User: The target is a protein adenylyltransferase, or possibly one domain of it: MKTLEEIISILKKHRDEIKREFKAEIIGVFGSYARGEGKPDSDIDILVRFMEGATVFDLVGLAEYLEEKLGVRVDIVSERALRPELKDRILKEVVIV

The starting antibody Fv, numbered sequentially along each chain, is: VH: QVQLVQSGAEVKKPGSSVKVSCKASGYTSDDYLISWVRQAPGQGLEYLGYIVLQTGEINYNDKFKGRVTITADKSTSTAYMELSSLRSEDTAVYYCARSFISYGVLKFDVWGQGTMVTVSS VL: DVVMTQSPLSLPVTLGQPASISCRSSQSLSDKRDLRFFYWFQQRPGQSPRRLIYKVSNRASGVPDRFSGSGSGTDFTLKISRVEAEDVGVYYCMQFVQYQLTFGQGTKLEIK

Predicted complex (target, then binder):
């Protein structure tokens, strides 16, 4: 099982490719991995900012790309899709990448 | 459970327009795509376009580009499809279908009940 | 544009026997991202379409395990191991690629 630090390192390593190929910037990791409660079968929750012109294909493609790099299922949440009632909670726990 | 409820059947004259609504119920997230598909009597399914509710991303089938307008009202979780310059060939059942965008998979898991639009002189 | 071609278009089957429906894409779907967008739908008489299979081989919730999907590249298959009376209807493959939903023509499954 990868640690949070290993996950962040991999995300940083691929930052330029993620931006170029998927029009996306990784904001951080949240959820169970960010709280130190991650288990081998837990999904990694990743908060992402999509740039102008990004489409549904960029989100789904990024999810597949990150699952391949991390070897674990990922759950990508777009910053633009956060509802206000959840936003404060998620932003408090997010570990910035 | 999310359900999609569409507006009722319509009878229209050639040259007019129709606007079909599709309301999502029991849902608290706007991170999904609504697609519009139609089915003429005895025929297969034909794609019209989609909208991503939260972002307003829209795409149309080129066959219908110029006659189809898709919009949404996020405050009511309702999508709309308007088809203009109606012809008899536009007689069909019109469906909306939803897919979540989150989780990296598009499932197209919920379909509306369909709206019959009849175009006759 | 991608064209999805189903075979057969009409499929009479004896109850309890297997059925197989083919769908061929005019463009290869070997990219992992494209395979995420391949589906099978069932439309029973008088009903809206119902999702059976997503991502080529994943059964949707509530779909019996007698349904299975497979394929890659240009060739995809829906199989029903033992046809039941409730399986009557039209089956559609669908792909979401190049910002378009593209459906096959449909395969009408009937009990003979």
């Amino acid at each position: 099982m990868k640690t949070l630090e290993e996950i962040i390192s991999i995300l940083k390593k691929h930052r330029d490719e993620i931006k170029r190929e998927f029009k996306a910037e990784i904001i951080g990791v949240f959820g169970s991995y960010a709280r130190g409660e991650g288990k081998p079968d837990s999904d990694i929750d990743i908060l992402v900012r999509f740039m102008e012109g990004a489409t549904v294909f960029d989100l789904v493609g990024l999810a597949e790309y990150l699952e391949e790099k991390l070897g674990v299922r990922v759950d990508i949440v777009s910053e633009r899709a956060l509802r206000p009632e959840l936003k404060d909670r998620i932003l408090k726990e997010v570990v910035i990448v | 459970q999310v359900q999609l409820v569409q507006s009722g059947a319509e009878v229209k004259k050639p040259g007019s327009s129709v606007k079909v609504s599709c309301k999502a119920s029991g849902y608290t997230s706007d991170d999904y795509l609504i697609s519009w598909v139609r089915q003429a009597p005895g025929q297969g399914l034909e794609y019209l376009g989609y909208i991503v509710l939260q972002t307003g991303e829209i795409n149309y089938n080129d066959k219908f580009k110029g006659r189809v307008t898709i919009t949404a009202d996020k405050s009511t979780s309702t999508a709309y499809m308007e088809l203009s310059s109606l012809r008899s060939e536009d007689t069909a059942v019109y469906y909306c279908a939803r897919s979540f965008i989150s989780y990296g998979v598009l499932k197209f898991d919920v379909w509306g009940q369909g709206t019959m639009v009849t175009v006759s002189s | 544009d991608v064209v999805m071609t189903q075979s057969p278009l009409s499929l009479p089957v004896t109850l309890g026997q297997p059925a197989s429906i083919s769908c061929r894409s005019s463009q290869s779907l070997s990219d992992k991202r494209d395979l995420r967008f391949f589906y099978w739908f069932q439309q029973r008489p008088g009903q809206s379409p119902r999702r059976l299979i997503y991502k080529v081989s994943n059964r949707a919730s509530g779909v019996p395990d007698r349904f299975s999907g497979s394929g890659s590249g240009t060739d995809f298959t829906l199989k029903i191991s033992r046809v039941e009376a409730e399986d009557v209807g039209v089956y559609y493959c669908m792909q979401f690629v190049q910002y378009q939903l593209t459906f096959g023509q449909g395969t009408k499954l009937e009990i003979k």

Reply: Every structure here, and every rise, fall or lack of change in binding, is a computational estimate rather than a measurement.

User: The first step makes VH p.Gln54His, VH p.Thr55Val and VL p.Tyr99Leu. Which is predicted to bind more tightly, this variant or the start?

Reply: The variant. The start cannot be placed reliably on the target. Now VH His54 rests against target Leu59 and Ser78, with a backbone hydrogen bond to the serine. VH Val55 meets target Phe50, and VL Leu99 meets target Thr55 and Phe57. Nonpolar side chains plausibly suit these aromatic neighbours, though no single change can be credited. All three carry forward.

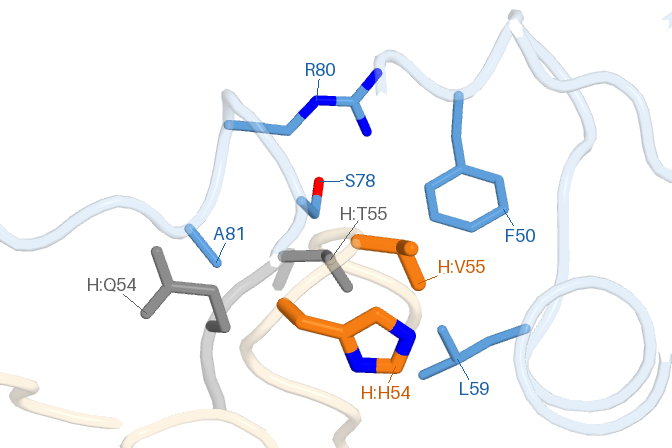
VH p.Gln54His and p.Thr55Val near target Phe50, Leu59 and Ser78, with the old binder laid onto the new pose, old side chains gray, new ones orange and target residues blue. Throughout, dashed lines are the polar contacts of just the one model drawn; only those that persist from model to model count as bonds in the text.

User: Up, down or flat: predicted binding after VH p.Asp31Ile, VH p.Tyr50Ile and VL p.Leu99Asn?

Reply: Down, and the pose becomes uncertain. Beforehand, VH Tyr50 grazes target Val56, VL Leu99 contacts target Thr55 and Phe57, and VH Asp31 sits near the like-charged target Asp75. Removing that repulsion looks helpful, but any benefit appears outweighed in this combination.

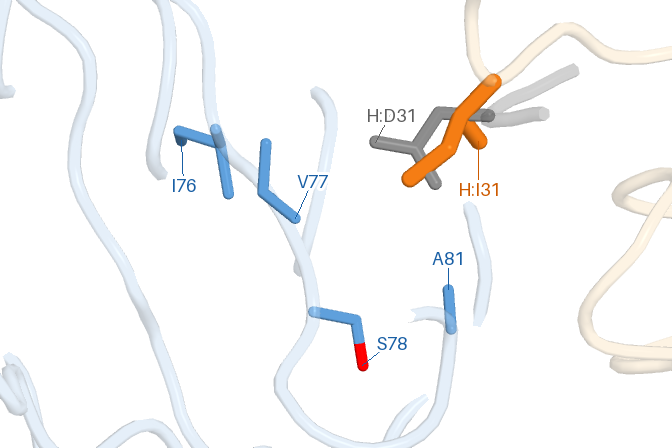
VH p.Asp31Ile with target Ile76, Val77, Ser78 and Ala81.

User: In the model, do VH p.Val55Asn and VL p.Arg36Asp tighten or loosen the complex?

Reply: They loosen it, leaving no dependable pose. VL Arg36, in CDR-L1, lies against target Val60 and forms a salt bridge with target Glu64, which aspartate would probably repel. Polar asparagine may also suit target Phe50 less well than valine does.

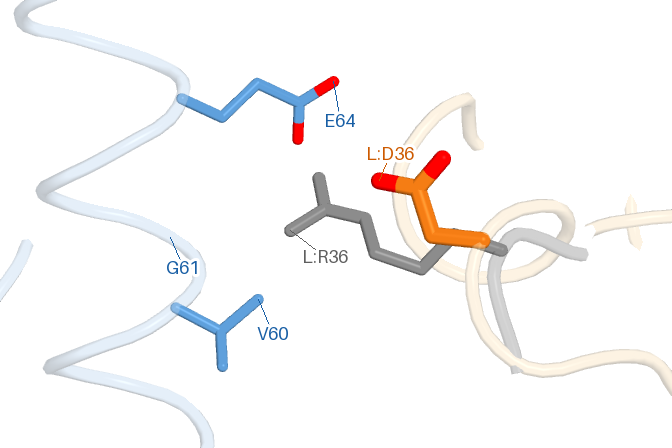
VL p.Arg36Asp with target Val60, Gly61 and Glu64.

User: Would VH p.Leu53Ile, VH p.Val55Ile and VL p.Leu99Asn strengthen the grip?

Reply: No, predicted binding stays roughly where it is. VH Ile55 keeps target Phe50 and adds target Ala54, Thr55 and a backbone hydrogen bond to Arg80. VH Ile53 trades a faint touch on target Ala81 for one on Arg80, while VL Asn99 keeps target Phe57 but loses Thr55. These effects may cancel, and the changes are not kept.

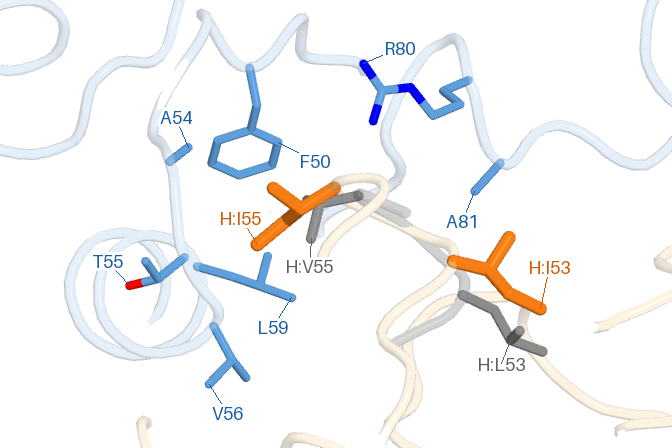
VH p.Val55Ile and p.Leu53Ile with target Phe50, Ala54, Thr55, Arg80 and Ala81.

User: Quick check on VH p.Val52Leu and VL p.Leu99Phe: gain, loss or wash?

Reply: A predicted wash. Both larger side chains keep the old contacts and reach further, VH Leu52 to target Leu59 and VL Phe99 to target Val56. The extra contact with this hydrophobic helix brings no evident benefit, so the step 1 design stays.

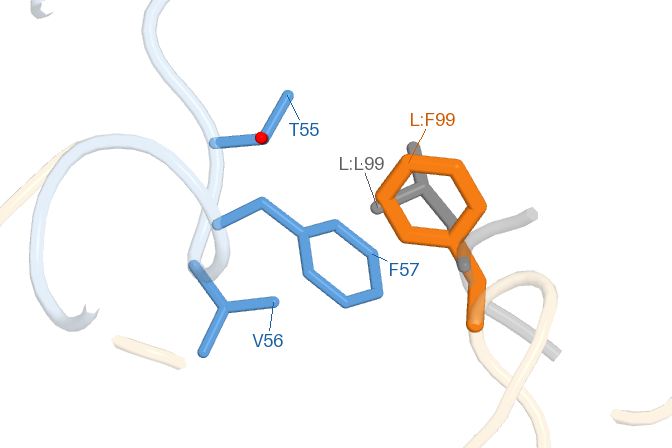
VL p.Leu99Phe with target Thr55, Val56 and Phe57.

User: Does a variant with VH p.Ser102Ala, VH p.Leu106Ile and VL p.Gln98Val outperform the best design so far?

Reply: No, they are predicted to bind alike, and the variant is set aside. In CDR-H3, VH Ile106 covers target Val56 and Val60 just as leucine does. VH Ala102 and VL Val98 lose only glancing contacts, with target Val74 and Phe57 respectively, which presumably matter little.

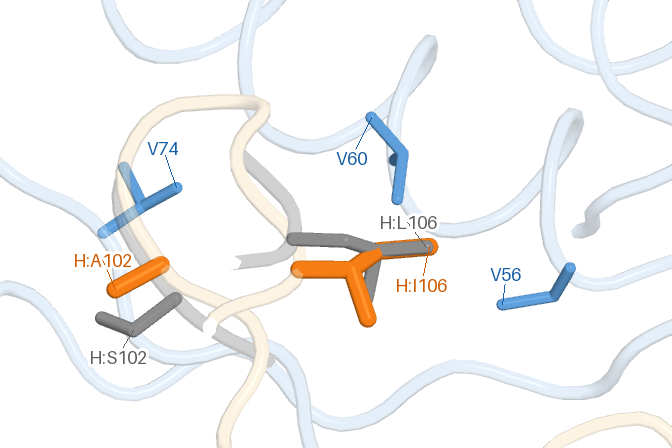
VH p.Leu106Ile and p.Ser102Ala with target Val56, Val60 and Val74.

User: Compare VH p.His54Asp plus VH p.Val55Phe with the best design so far: which binds more tightly in the model?

Reply: Neither; they look equivalent. VH Asp54 leaves target Leu59 and Ser78 for Ala81 and a backbone hydrogen bond to Arg80. VH Phe55 keeps target Phe50 and adds Thr55 and Arg80, while VL Arg36 gains a hydrogen bond to the backbone of target Val60. This looks like an even exchange, and neither change is kept.

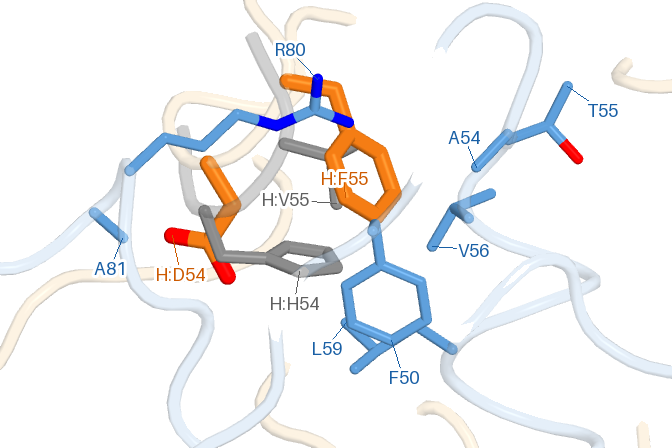
VH p.Val55Phe and p.His54Asp with target Phe50, Thr55, Leu59, Arg80 and Ala81.

User: Is predicted binding up, down or flat after VH p.His54Gln and VH p.Tyr103Gly?

Reply: Up, by a large margin. The restored VH Gln54 keeps histidine's contacts, adds target Ala81 and hydrogen-bonds to the backbone of target Ile76. Its flexible amide may suit that strand better than a ring does. VH Gly103 gives up tyrosine's packing and hydrogen bond with target Arg73, merely brushing it and target Glu67. Losing bulk might let CDR-H3 settle, but the two effects cannot be separated. Both changes carry forward.

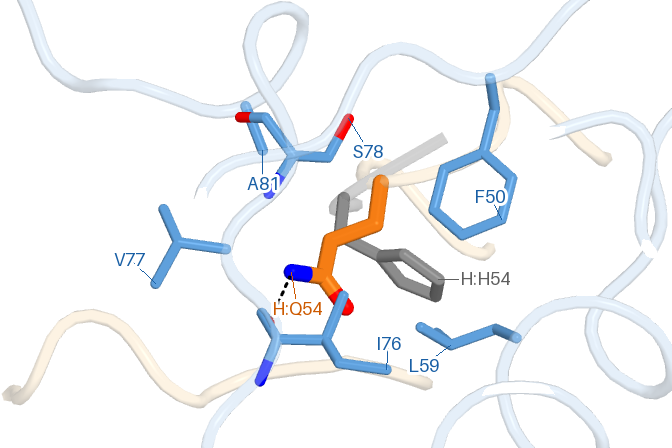
VH p.His54Gln with target Leu59, Ile76, Ser78 and Ala81.

User: Do VH p.Val52Leu, VH p.Gly103Tyr and VL p.Leu99Tyr tighten or loosen the modelled complex?

Reply: They loosen it, although each adds contact. VH Leu52 reaches target Leu59, VL Tyr99 reaches target Val56, and VH Tyr103 lies against target Glu67 and Arg73, with a backbone hydrogen bond to the glutamate. Elsewhere, packing is lost between VH Tyr50 and target Val56, and between VL Arg36 and target Glu64. The added bulk may displace its neighbours.

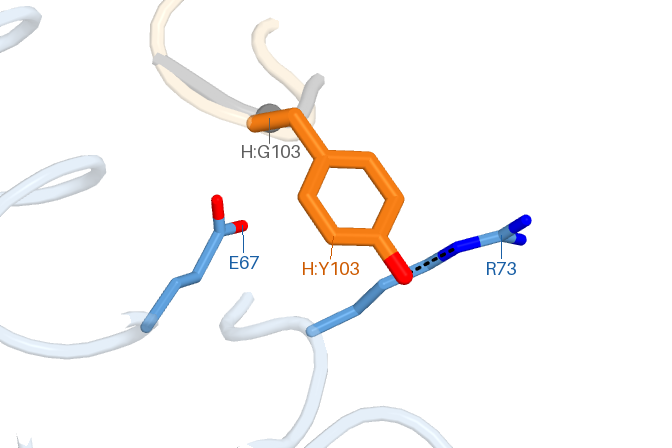
VH p.Gly103Tyr with target Glu67 and Arg73.

User: Would VH p.Gln54Gly, VH p.Glu57Leu and VL p.Phe96Met strengthen the hold on the target?

Reply: No, the predicted hold is far weaker, with no reliable pose. Glycine removes the VH Gln54 side chain that bonds to target Ile76. Leucine cannot replace the hydrogen bond from VH Glu57 to the backbone of target Val56, and methionine lacks the ring that VL Phe96 sets against target Val56 and Phe57. Any of these losses could contribute.

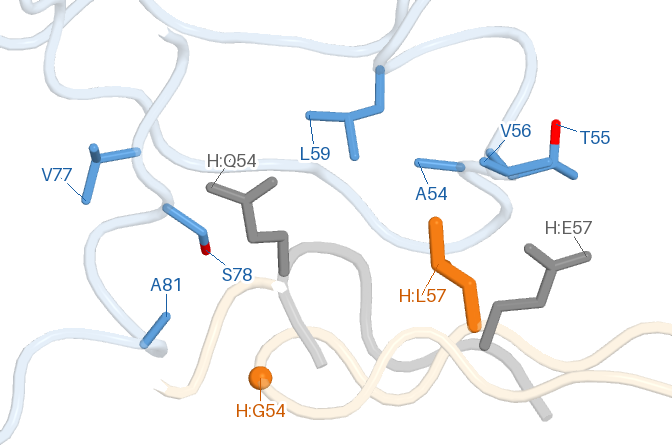
VH p.Gln54Gly and p.Glu57Leu with target Thr55, Val56, Leu59 and Ser78.

User: Gain, loss or wash for VH p.Tyr32Trp, VH p.Val52Tyr and VH p.Val105Phe?

Reply: A computed loss. VH Tyr52 adds target Leu59, but VH Trp32 still finds no lasting partner and VH Phe105 still only skims target Val60. Elsewhere, VH Thr28 and VH Val55 gain contacts, while VH Leu106 comes off target Val60 and VL Arg36 loses packing against target Glu64. The larger rings may disturb the fit along the helix.

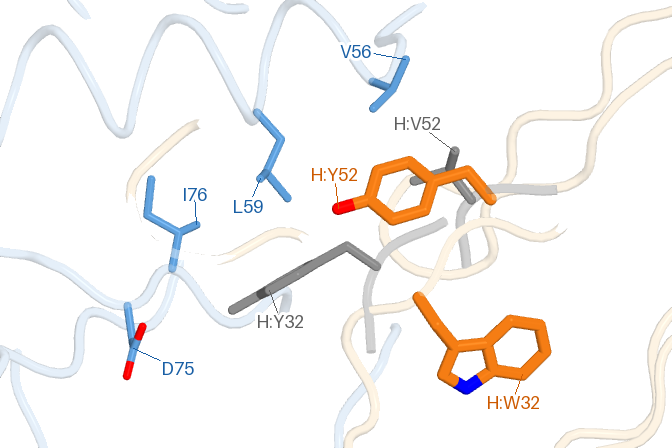
VH p.Val52Tyr and p.Tyr32Trp with target Val56, Leu59, Asp75 and Ile76.

User: Do VH p.Tyr27Trp, VH p.Tyr50Phe and VH p.Val55His together outperform the best design so far?

Reply: No, they are predicted to underperform. VH Trp27 loses tyrosine's contact with target Arg83, VH Phe50 only grazes target Val56, and VH His55 leaves valine's place against target Phe50, Ala54 and Thr55. VL Arg36 gains a hydrogen bond, but those from VH Gln54 to target Ser78 and VH Lys74 to target Arg80 disappear, suggesting that CDR-H2 sits less well.

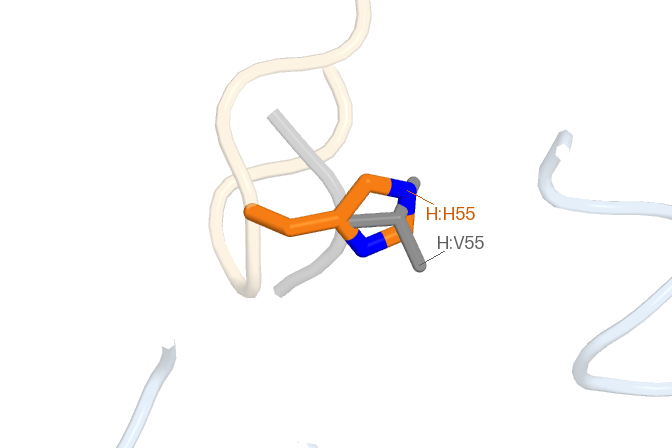
VH p.Val55His, with the old binder laid onto the new pose and no target residue close enough to draw.

User: Which is expected to bind more tightly, the best design so far or a variant with VH p.Gln54Ala, VH p.Gly103Pro and VL p.Phe96Thr?

Reply: The best design so far. VH Ala54 retains only the backbone hydrogen bond to target Ser78, and VL Thr96 loses target Val56 and Phe57. VH Pro103 gains packing against target Ala63, Glu64 and Glu67, but VH Tyr50, VL Arg36 and VL Phe37 all lose some along that helix. The two shortened side chains probably leave gaps.

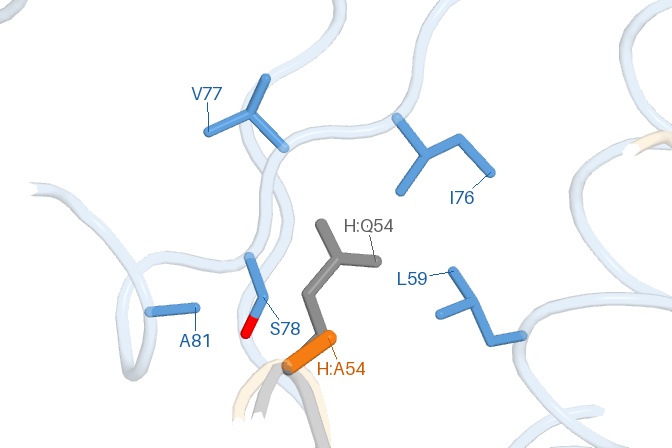
VH p.Gln54Ala with target Leu59, Ile76, Ser78 and Ala81.

User: Up, down or flat after VH p.Ser99Ala, VL p.Leu99Lys and VL p.Gln100Thr?

Reply: Predicted binding goes up, and all three carry forward. The contacts do not explain why. VH position 99 and VL position 100 have no stable target contact before or after, and VL Lys99 touches target Thr55 and Phe57 more lightly than leucine does. VH Lys74 gains target Ala81, while VH Tyr50 loses target Val56.

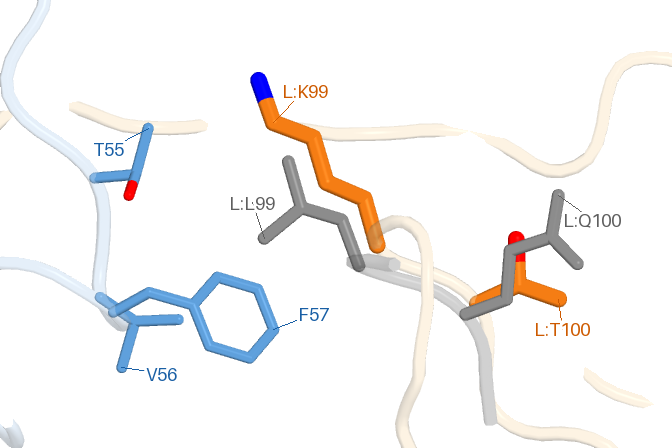
VL p.Leu99Lys and p.Gln100Thr with target Thr55, Val56 and Phe57.

User: In the model, do VH p.Val52Ser and VH p.Val55Ile tighten or loosen the complex?

Reply: They loosen it. Small, polar VH Ser52 hardly reaches target Val56, which valine sits against. VH Ile55 adds target Leu59 but loses the backbone hydrogen bond that valine now makes to target Arg80. The same isoleucine appears in the neutral step 4, so serine is the likelier cause, though neither is tested alone.

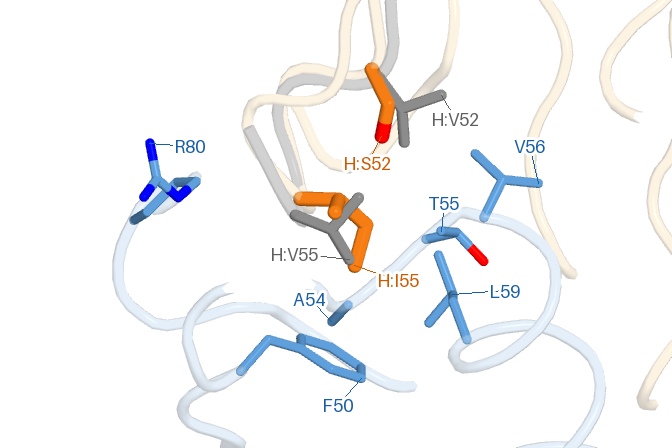
VH p.Val55Ile and p.Val52Ser with target Phe50, Val56, Leu59 and Arg80.

User: Which design comes out best overall?

Reply: The step 14 design, predicted to bind far better than the start, with moderate confidence in its interface. It carries VH p.Thr55Val, VH p.Ser99Ala, VH p.Tyr103Gly, VL p.Tyr99Lys and VL p.Gln100Thr.

Its sequence is: VH: QVQLVQSGAEVKKPGSSVKVSCKASGYTSDDYLISWVRQAPGQGLEYLGYIVLQVGEINYNDKFKGRVTITADKSTSTAYMELSSLRSEDTAVYYCARAFISGGVLKFDVWGQGTMVTVSS VL: DVVMTQSPLSLPVTLGQPASISCRSSQSLSDKRDLRFFYWFQQRPGQSPRRLIYKVSNRASGVPDRFSGSGSGTDFTLKISRVEAEDVGVYYCMQFVQKTLTFGQGTKLEIK

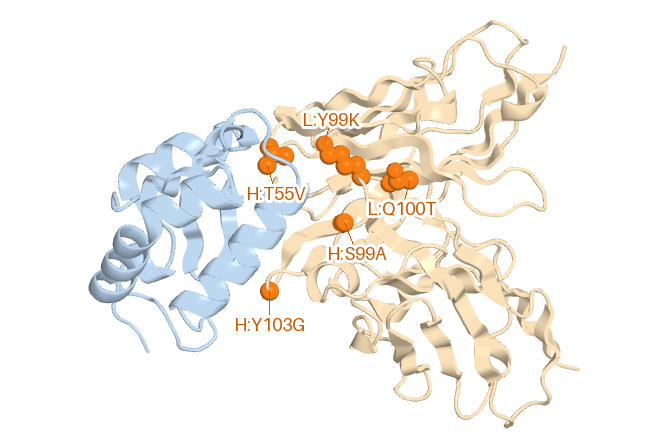
The whole final complex, with the target pale blue, the binder pale orange and side chains that differ from the start as orange spheres.

User: What does this target want from a binder?

Reply: The predictions favor hydrophobic cover for the target helix bearing Val56, Phe57, Leu59 and Val60. VH supplies aliphatic Leu33, Val52, Ile101 and Leu106, and VL supplies aromatic Phe37 and Phe96. In CDR-H2, they favor glutamine at VH 54 against the strand around target Ser78, and a nonpolar residue at VH 55 beside target Phe50, where valine is enough.

Polar contacts surround this patch. VL Arg36 and VH Asp30 form salt bridges with target Glu64 and Arg83 respectively, VH Glu57 and VH Lys74 bond to the target backbone, and the backbone of the small VH Gly103 bonds to target Glu67.

Because the changes come in groups, single-position lessons remain inferences. The predictions argue against reversing the charge at VL 36, trimming VH 54 to alanine or glycine, removing the ring at VL 96, or placing polar residues at VH 52 and 55. They also argue against adding bulk, as at VH 103, where new contacts come with lost packing elsewhere.